# Editing a nanobody against a DUF4276 domain-containing protein

Target, a DUF4276 domain-containing protein: MKGSVILIIVEGISDEETLVPWINRTINKLKKRVTPIVIHGDMLTRYKKYSKEFEITSSNVTKELQKVVNSFLKKPSNVIKWADIIKIYYVTDTDNCFKIEKENLINKRKCLNKLFKLKKIGKSKDSRQQPFEVIFFGNNLEHVLYGIENKLSDKEKTKLSTEFAIDVSNGEKDFKSSFSQSEIKTWNIYEESYKEIQNYKGRATNITALIEEIENGFKFL

Starting nanobody, numbered sequentially along its chain: EVQLVESGGGLVQPGGSLRLSCAASGSGFIPNVMAWYRQAPGKGRELVAGILRSGGTNYADSVKGRFTISRDNAKNTLYLQMNSLRPEDTAVYYCAFNFGVLSLSPEFGYWGQGTLVTVSS

Structure prediction before any mutation:
Amino acid sequence: MKGSVILIIVEGISDEETLVPWINRTINKLKKRVTPIVIHGDMLTRYKKYSKEFEITSSNVTKELQKVVNSFLKKPSNVIKWADIIKIYYVTDTDNCFKIEKENLINKRKCLNKLFKLKKIGKSKDSRQQPFEVIFFGNNLEHVLYGIENKLSDKEKTKLSTEFAIDVSNGEKDFKSSFSQSEIKTWNIYEESYKEIQNYKGRATNITALIEEIENGFKFL
Amino acid sequence: EVQLVESGGGLVQPGGSLRLSCAASGSGFIPNVMAWYRQAPGKGRELVAGILRSGGTNYADSVKGRFTISRDNAKNTLYLQMNSLRPEDTAVYYCAFNFGVLSLSPEFGYWGQGTLVTVSS
Repeated sequence: MKGSVILIIVEGISDEETLVPWINRTINKLKKRVTPIVIHGDMLTRYKKYSKEFEITSSNVTKELQKVVNSFLKKPSNVIKWADIIKIYYVTDTDNCFKIEKENLINKRKCLNKLFKLKKIGKSKDSRQQPFEVIFFGNNLEHVLYGIENKLSDKEKTKLSTEFAIDVSNGEKDFKSSFSQSEIKTWNIYEESYKEIQNYKGRATNITALIEEIENGFKFL
Repeated sequence: EVQLVESGGGLVQPGGSLRLSCAASGSGFIPNVMAWYRQAPGKGRELVAGILRSGGTNYADSVKGRFTISRDNAKNTLYLQMNSLRPEDTAVYYCAFNFGVLSLSPEFGYWGQGTLVTVSS
């Protein structure tokens, strides 16, 4: 059997709640022969224990991404093999890291710039390499969707993501058009997205690349 | 509301066969992943076999060539054909379904109550 798993690495529950219902419904409706799998990988915000030093920097971010994937695959109870995976997405917020000159945001910017250019990843350098893309929300998911600029608690984020998912499922909102509002900068070409986000200040996302792949990709799997 | 019900367990002699079934009720969604786990007395629960919505399968080394996992998406039913059974296959067998996009291990969200398989002479 050819690989058929799309692995989506998210940082938080609100990203999962926003994405999963739409992905599952779309895969079912279009009868796509793919299996979406979401895992949590909050790798860009971790600090070393008892230190303010970042655990992950641009020098090790690729290895740390490999560790997240390999740790998932090595679980004795895991059904999924490396050979099943056909594409990997990393979903993250920019958190204004391209505009604000703070130490943690400078570190995030450097890590994201490394990941943007990482077009493939393998379990090791000798393994089959899988396509890899970063899906970003600038400055964050809630800012993109609602224009909210203030920091939200985890409870507030969850409330919004739950309401969005319900509204999409009952037809009050359309998933694609919610991310394509006139106030939101989007991209059809992945490379343009990460080059242009460097200097863009407003609400922006390249989630349209994921939407296009889910809706129009994987046709003959 | 979602309930998983296993059936097909029992007592069988070494070399025999059993077919396990697991039916889901209360859900209109097709599971992304279905799996069989087993737990022998005094041991942890271990993966026996899994099957993806796409049809991809994964087997524990100890059952490869002897067990076959399959699924019927229209009935939301999972099967395990167990052939050439050995005493070390004795365990409670559990089915697990994942309807959402979550980690496969071991938080499937939905588990059956288990069916006992005993292989002894």

Nothing here was measured; every structure and every effect on binding was computed.

## 1. R53I, G56S and S103R

In the binder's CDR2, R53 hydrogen-bonded to target N28 and G56 grazed target M1. In CDR3, S103 brushed target V38, F72 and K75. The triple variant gained predicted affinity and became the running best.

I53 lay against target R33 and hydrogen-bonded to it through the backbone, S56 hydrogen-bonded to target D84, and R103 formed a salt bridge with target E16. Pairing those two acidic side chains plausibly helped, though the credit could not be divided among the edits.

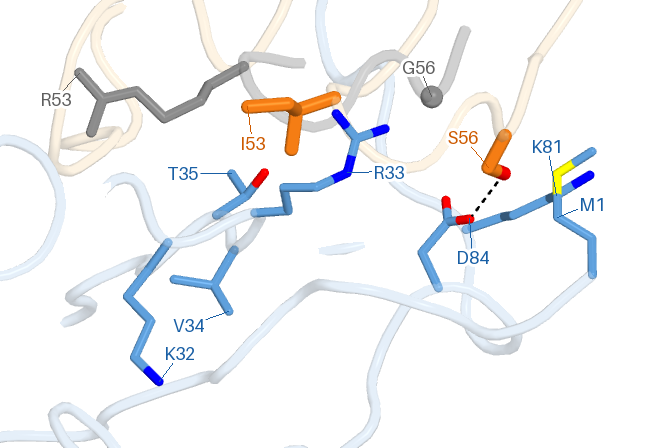
R53I and G56S near target R33 and D84, with old side chains gray, new ones orange and target residues blue. Only one of the repeated predictions is pictured each time, with dashes for its possible hydrogen bonds; the text goes by what most predictions agree on, which may be fewer bonds.

## 2. F29L, L52F and G100F

Binder F29, in CDR1, rested on target N28, and L52, in CDR2, on target I80 and D84. G100, in CDR3, skimmed target N24, I27 and P36. With these edits, predicted binding got much worse.

The variant could not be placed reliably, leaving no contacts to interpret. A ring at 52 or 100 may have crowded the interface.

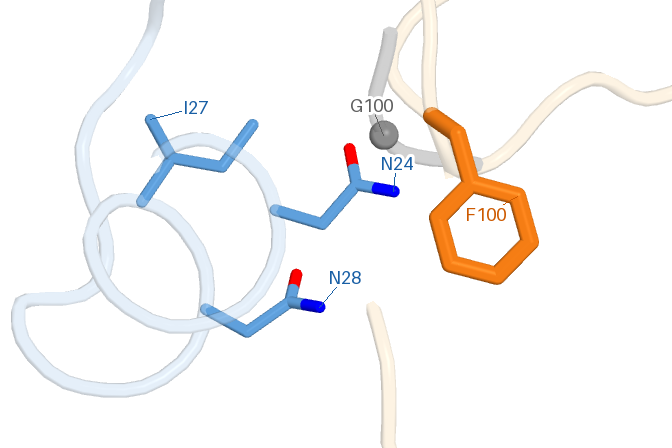
G100F beside target N24, I27 and N28, with the variant laid onto the earlier design's pose.

## 3. L52N, G55I and G100I

This candidate changed the same L52 and G100, plus the binder's CDR2 residue G55, which had no consistent target contact. The computed verdict was strongly detrimental.

Again, no convincing complex emerged. Losing leucine's nonpolar contact with target I80 could have hurt, as could putting branched side chains where glycines had let the loops bend.

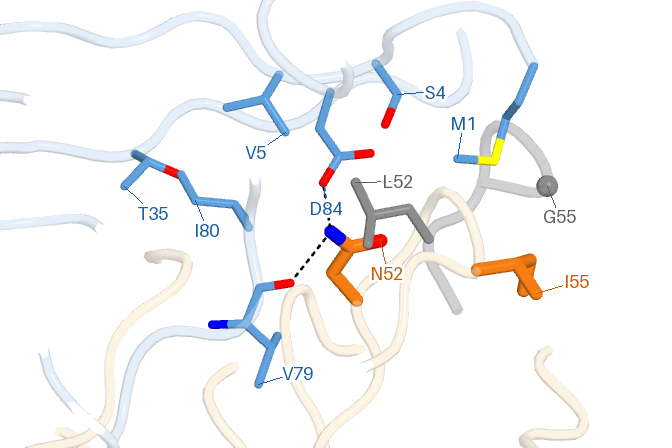
L52N and G55I near target M1, S4, I80 and D84.

## 4. N32Y

Binder N32, in CDR1, sat loosely against target I27, V34, T35 and P36. For the N32Y variant, the predicted strength of binding shrank.

The tyrosine packed against target I27, but CDR3 lost the backbone hydrogen bond from L102 to target P36 and the contact of L104 with target F72. Accommodating the rigid ring seemed to disturb the neighboring loop.

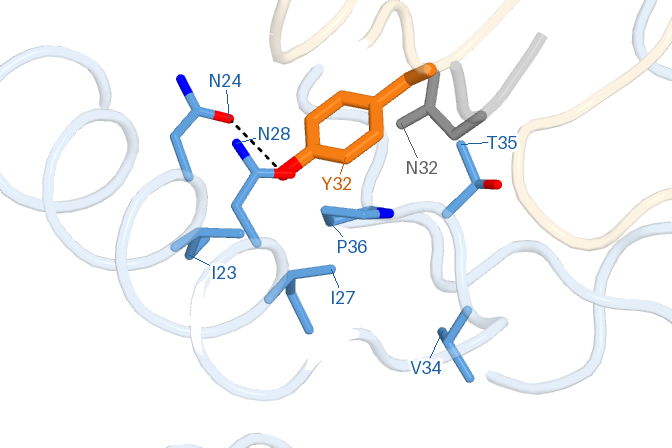
N32Y among target I27, V34, T35 and P36.

## 5. N32K and P106G

The loosely engaged binder N32 became lysine, and P106, a CDR3 residue without a lasting target contact, became glycine. Following these edits, the binder was expected to bind more strongly, and it became the running best.

Binder K32 lay along target I27 and T35, hydrogen-bonding to target N28, to the backbone of the target's own K32 and, through its main chain, to T35. Binder L104 gained a backbone bond with target V38, while G106 stayed clear of the target. Lysine's flexible stem and polar tip appeared to suit this mixed surface, but removing the proline may also have let CDR3 settle.

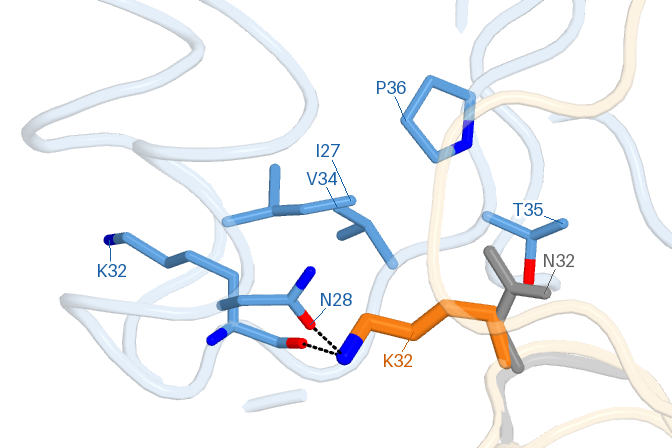
N32K beside target I27, N28, K32 and T35.

## 6. S54Y and G55L

In the binder's CDR2, S54 hydrogen-bonded to target S4, and G55 now just reached target M1. In silico, enlarging both lowered affinity.

Y54 contacted target S4, R33 and L221, bonding to the L221 backbone, and L55 met target M1. However, binder K32 and I53 lost their backbone bonds to target T35 and R33. The added bulk probably displaced more useful interactions than it supplied.

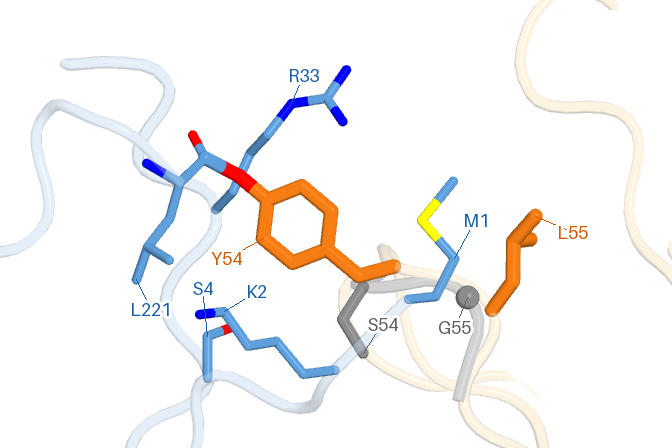
S54Y and G55L with target M1, S4, R33 and L221.

## 7. L52H, F99N and R103M

Binder L52 leaned on target I80 and D84. In CDR3, F99 made a backbone hydrogen bond to target N28, while R103 paired with target E16 and lay against V20. This variant lost a great deal of predicted affinity.

Its position on the target was unresolved. Methionine cannot form the salt bridge, and the other edits made two hydrophobic positions polar, so any of the three could have been responsible.

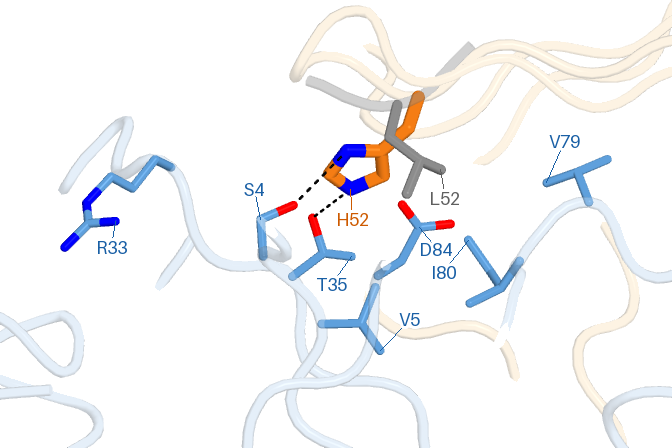
L52H near target T35, V79, I80 and D84.

## 8. I53V, N58F and L102P

In CDR2, binder I53 engaged target R33, and N58 rested on target V79 and K81. In CDR3, L102 packed against target I37 and made backbone-to-backbone bonds with P36 and V38. Modelled binding got far worse.

No dependable pose was found. Proline was a natural suspect, since it lacks the amide hydrogen needed for such strand pairing, but it was not tried alone.

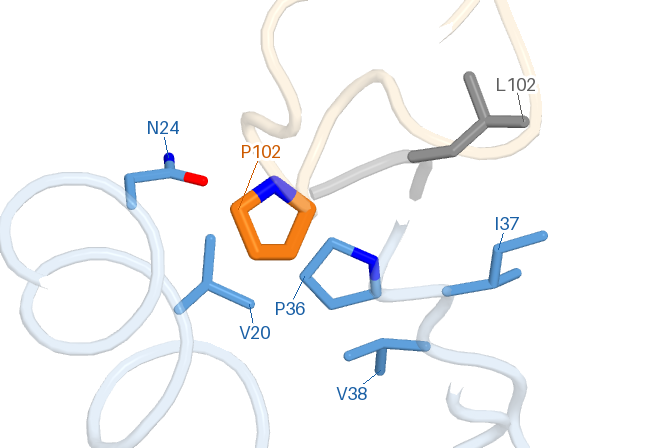
L102P beside target P36, I37 and V38, with the variant laid onto the earlier design's pose.

## 9. G50A

Binder G50, at the start of CDR2, made only glancing contact with target V79. Computationally, the edit proved inconsequential, and it was not kept.

The new methyl group met target V79, while binder S54 lost its bond to target S4. There was apparently room for alanine but little to gain.

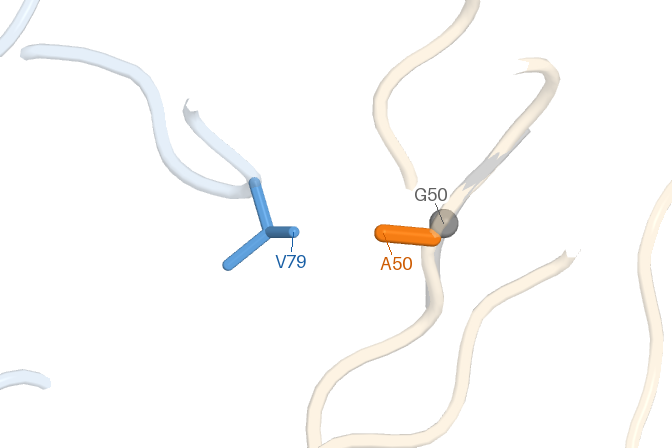
G50A next to target V79.

## 10. L104G

Binder L104, in CDR3, paired its backbone with target V38 and laid its side chain on I39 and H40. For L104G, the predicted strength of binding grew substantially, making this the running best.

G104 retained the backbone bond. Binder S105 gained packing against target F72, R103 against E16 and I53 against V34, although S54 lost its bond to S4. Despite its contacts, the leucine may have hindered the loop's fit, with glycine providing space or backbone freedom.

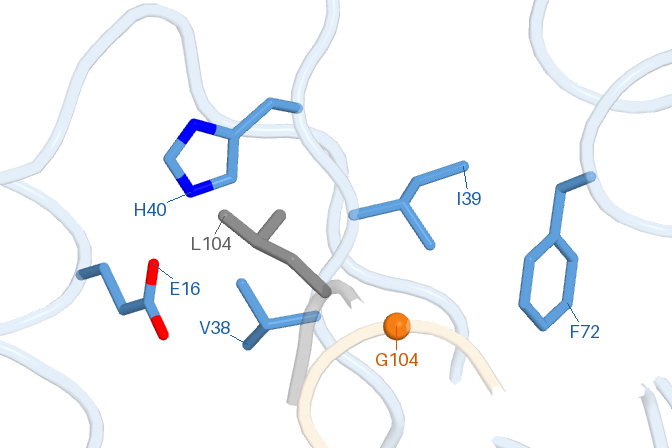
L104G alongside target V38, I39, H40 and F72.

## 11. R103G and S105W

Binder R103 held the salt bridge to target E16 and touched V20. Its CDR3 neighbor S105 nestled among target F72, K75, S77 and N78, hydrogen-bonding to S77. Following both edits, the binder was predicted to bind far more weakly.

G103 only brushed target E16 and V38, W105 found no stable contact, and binder G104 lost its backbone bond to V38. This stretch of CDR3 seemed to have lost its anchors on both sides.

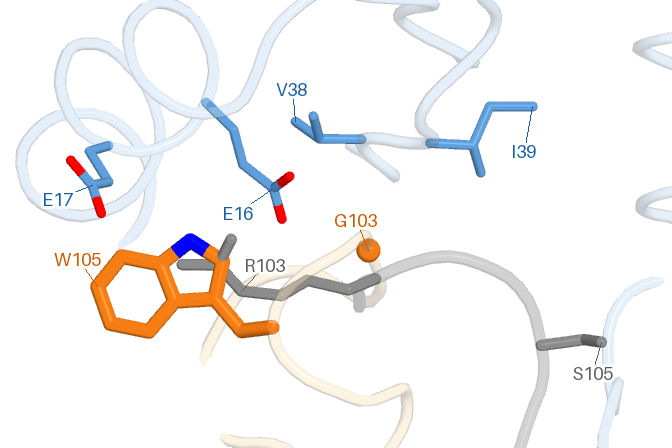
S105W and R103G near target E16, E17, V38 and I39, with the old binder laid onto the new pose.

## 12. G50Q

In the running best, binder G50 had no persistent contact with the target. In silico, glutamine there lowered affinity sharply.

Q50 reached target V79, but binder F108 lost its contact with that valine, and S105 came away from target F72 and K75. Since alanine had been tolerated in an earlier background, the space probably admitted a methyl group but not a longer, polar side chain.

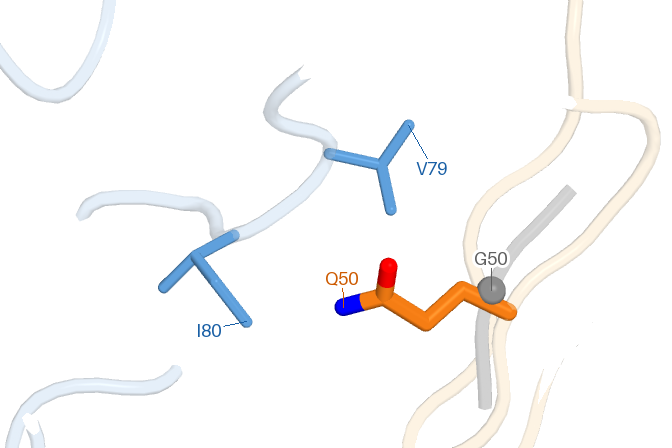
G50Q beside target V79 and I80.

## 13. F29D, S54D and L102I

Binder F29 rested on target N28, S54 now grazed target K2 and S4, and L102 lay on I37 while pairing with the P36 and V38 backbone. The variant lost predicted affinity.

D29 hydrogen-bonded to target N28 and D54 to the backbone of target G3, while I102 kept the strand pairing and added target T35. Meanwhile, binder I53 and S56 lost their bonds to target R33 and D84, and N58 left V79. A shift of CDR2 may have outweighed the gains, though its cause was unclear.

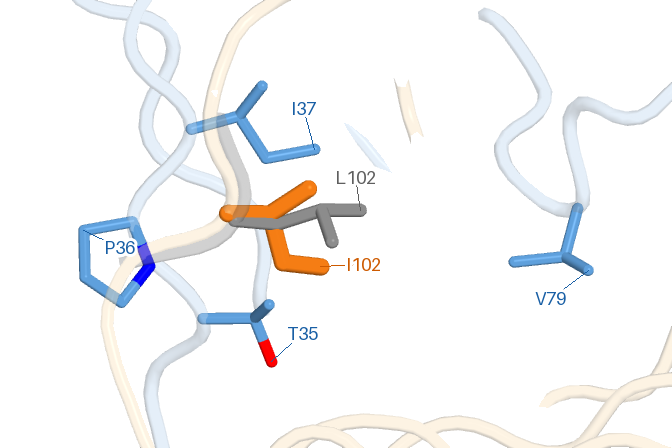
L102I against target T35, P36 and I37.

## 14. F29L and L52N

The two binder residues were packed against the target, F29 on N28 and L52 on I80 and D84. With this pair of edits, computed binding got much worse.

L29 still reached target N28, whereas N52 only skirted target S4, T35 and D84. Binder I53 and V101 also lost packing on target V34 and I37, respectively. The lost leucine at 52 looked the likelier cause: every candidate replacing it fared much worse, although always alongside other edits.

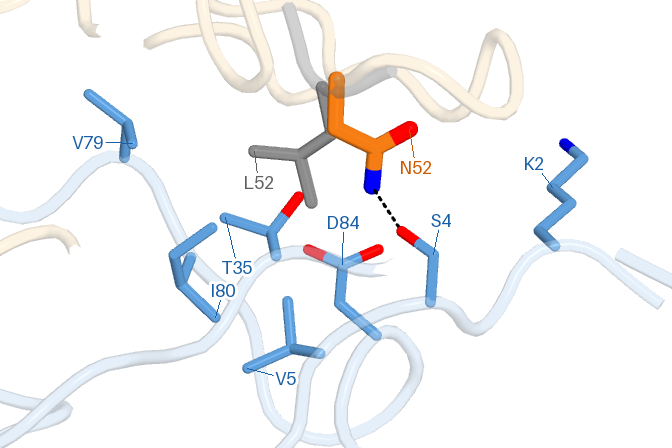
L52N near target S4, T35, I80 and D84.

## 15. L102W

Binder L102 covered target I37 and bonded to the backbone on either side of it. The predicted effect of tryptophan there was severely detrimental.

W102 preserved those interactions and extended to target V79 and I80. Yet binder V33 lost target T35, and S105 lost target F72 and K75. The large indole probably wedged neighboring parts of the interface apart.

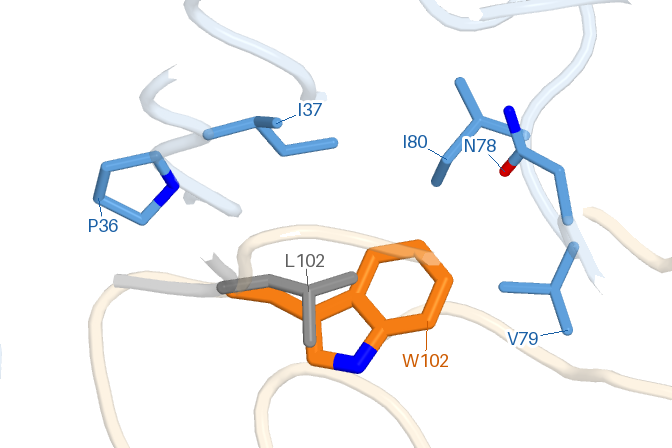
L102W among target P36, I37, V79 and I80.

## What the predictions favored

The overall best was candidate 10, predicted to bind far better than the start. It carried N32K, R53I, G56S, S103R, L104G and P106G.

Final sequence: EVQLVESGGGLVQPGGSLRLSCAASGSGFIPKVMAWYRQAPGKGRELVAGILISGSTNYADSVKGRFTISRDNAKNTLYLQMNSLRPEDTAVYYCAFNFGVLRGSGEFGYWGQGTLVTVSS

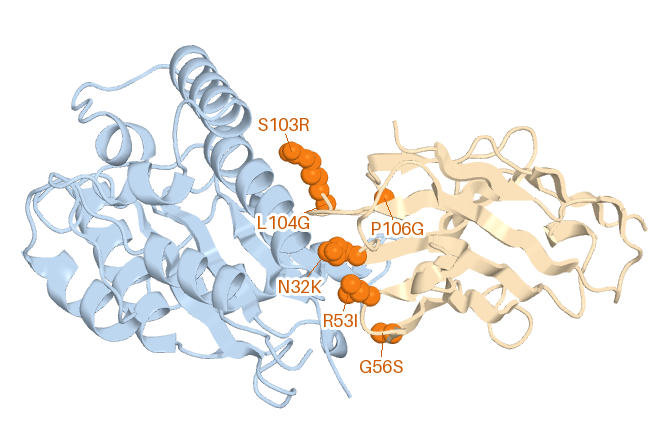
The final complex, with the target pale blue, the binder pale orange and side chains differing from the start as orange spheres.

The predictions favored a CDR3 that paired its backbone, at 102 and 104, with the target strand at P36 and V38. Binder V101 supplied nonpolar packing against target V20, I23 and that strand. Around it, the preferred residues were leucine at 102, a positive charge at 103 facing target E16, glycine at 104, and a small polar serine at 105 beside target S77. L104G was the only improvement isolated to one edit.

Elsewhere, the favored design placed a flexible lysine at binder 32 near target I27 and N28, aliphatic side chains at 52 and 53 against target I80 and R33, and a hydroxyl at 56 for target D84. Framework Y37 and L47, with binder N58 and F108, held the target loop from S77 to K81.

The predictions argued directly against tyrosine at binder 32, glutamine at 50 and tryptophan at 102. Combined edits also cautioned against replacing L52 or R103, or enlarging 54, 55, 100 and 105. Extra bulk repeatedly made a local contact while costing others, so the modelled target favored compact side chains that left the backbone hydrogen bonds and surrounding packing intact.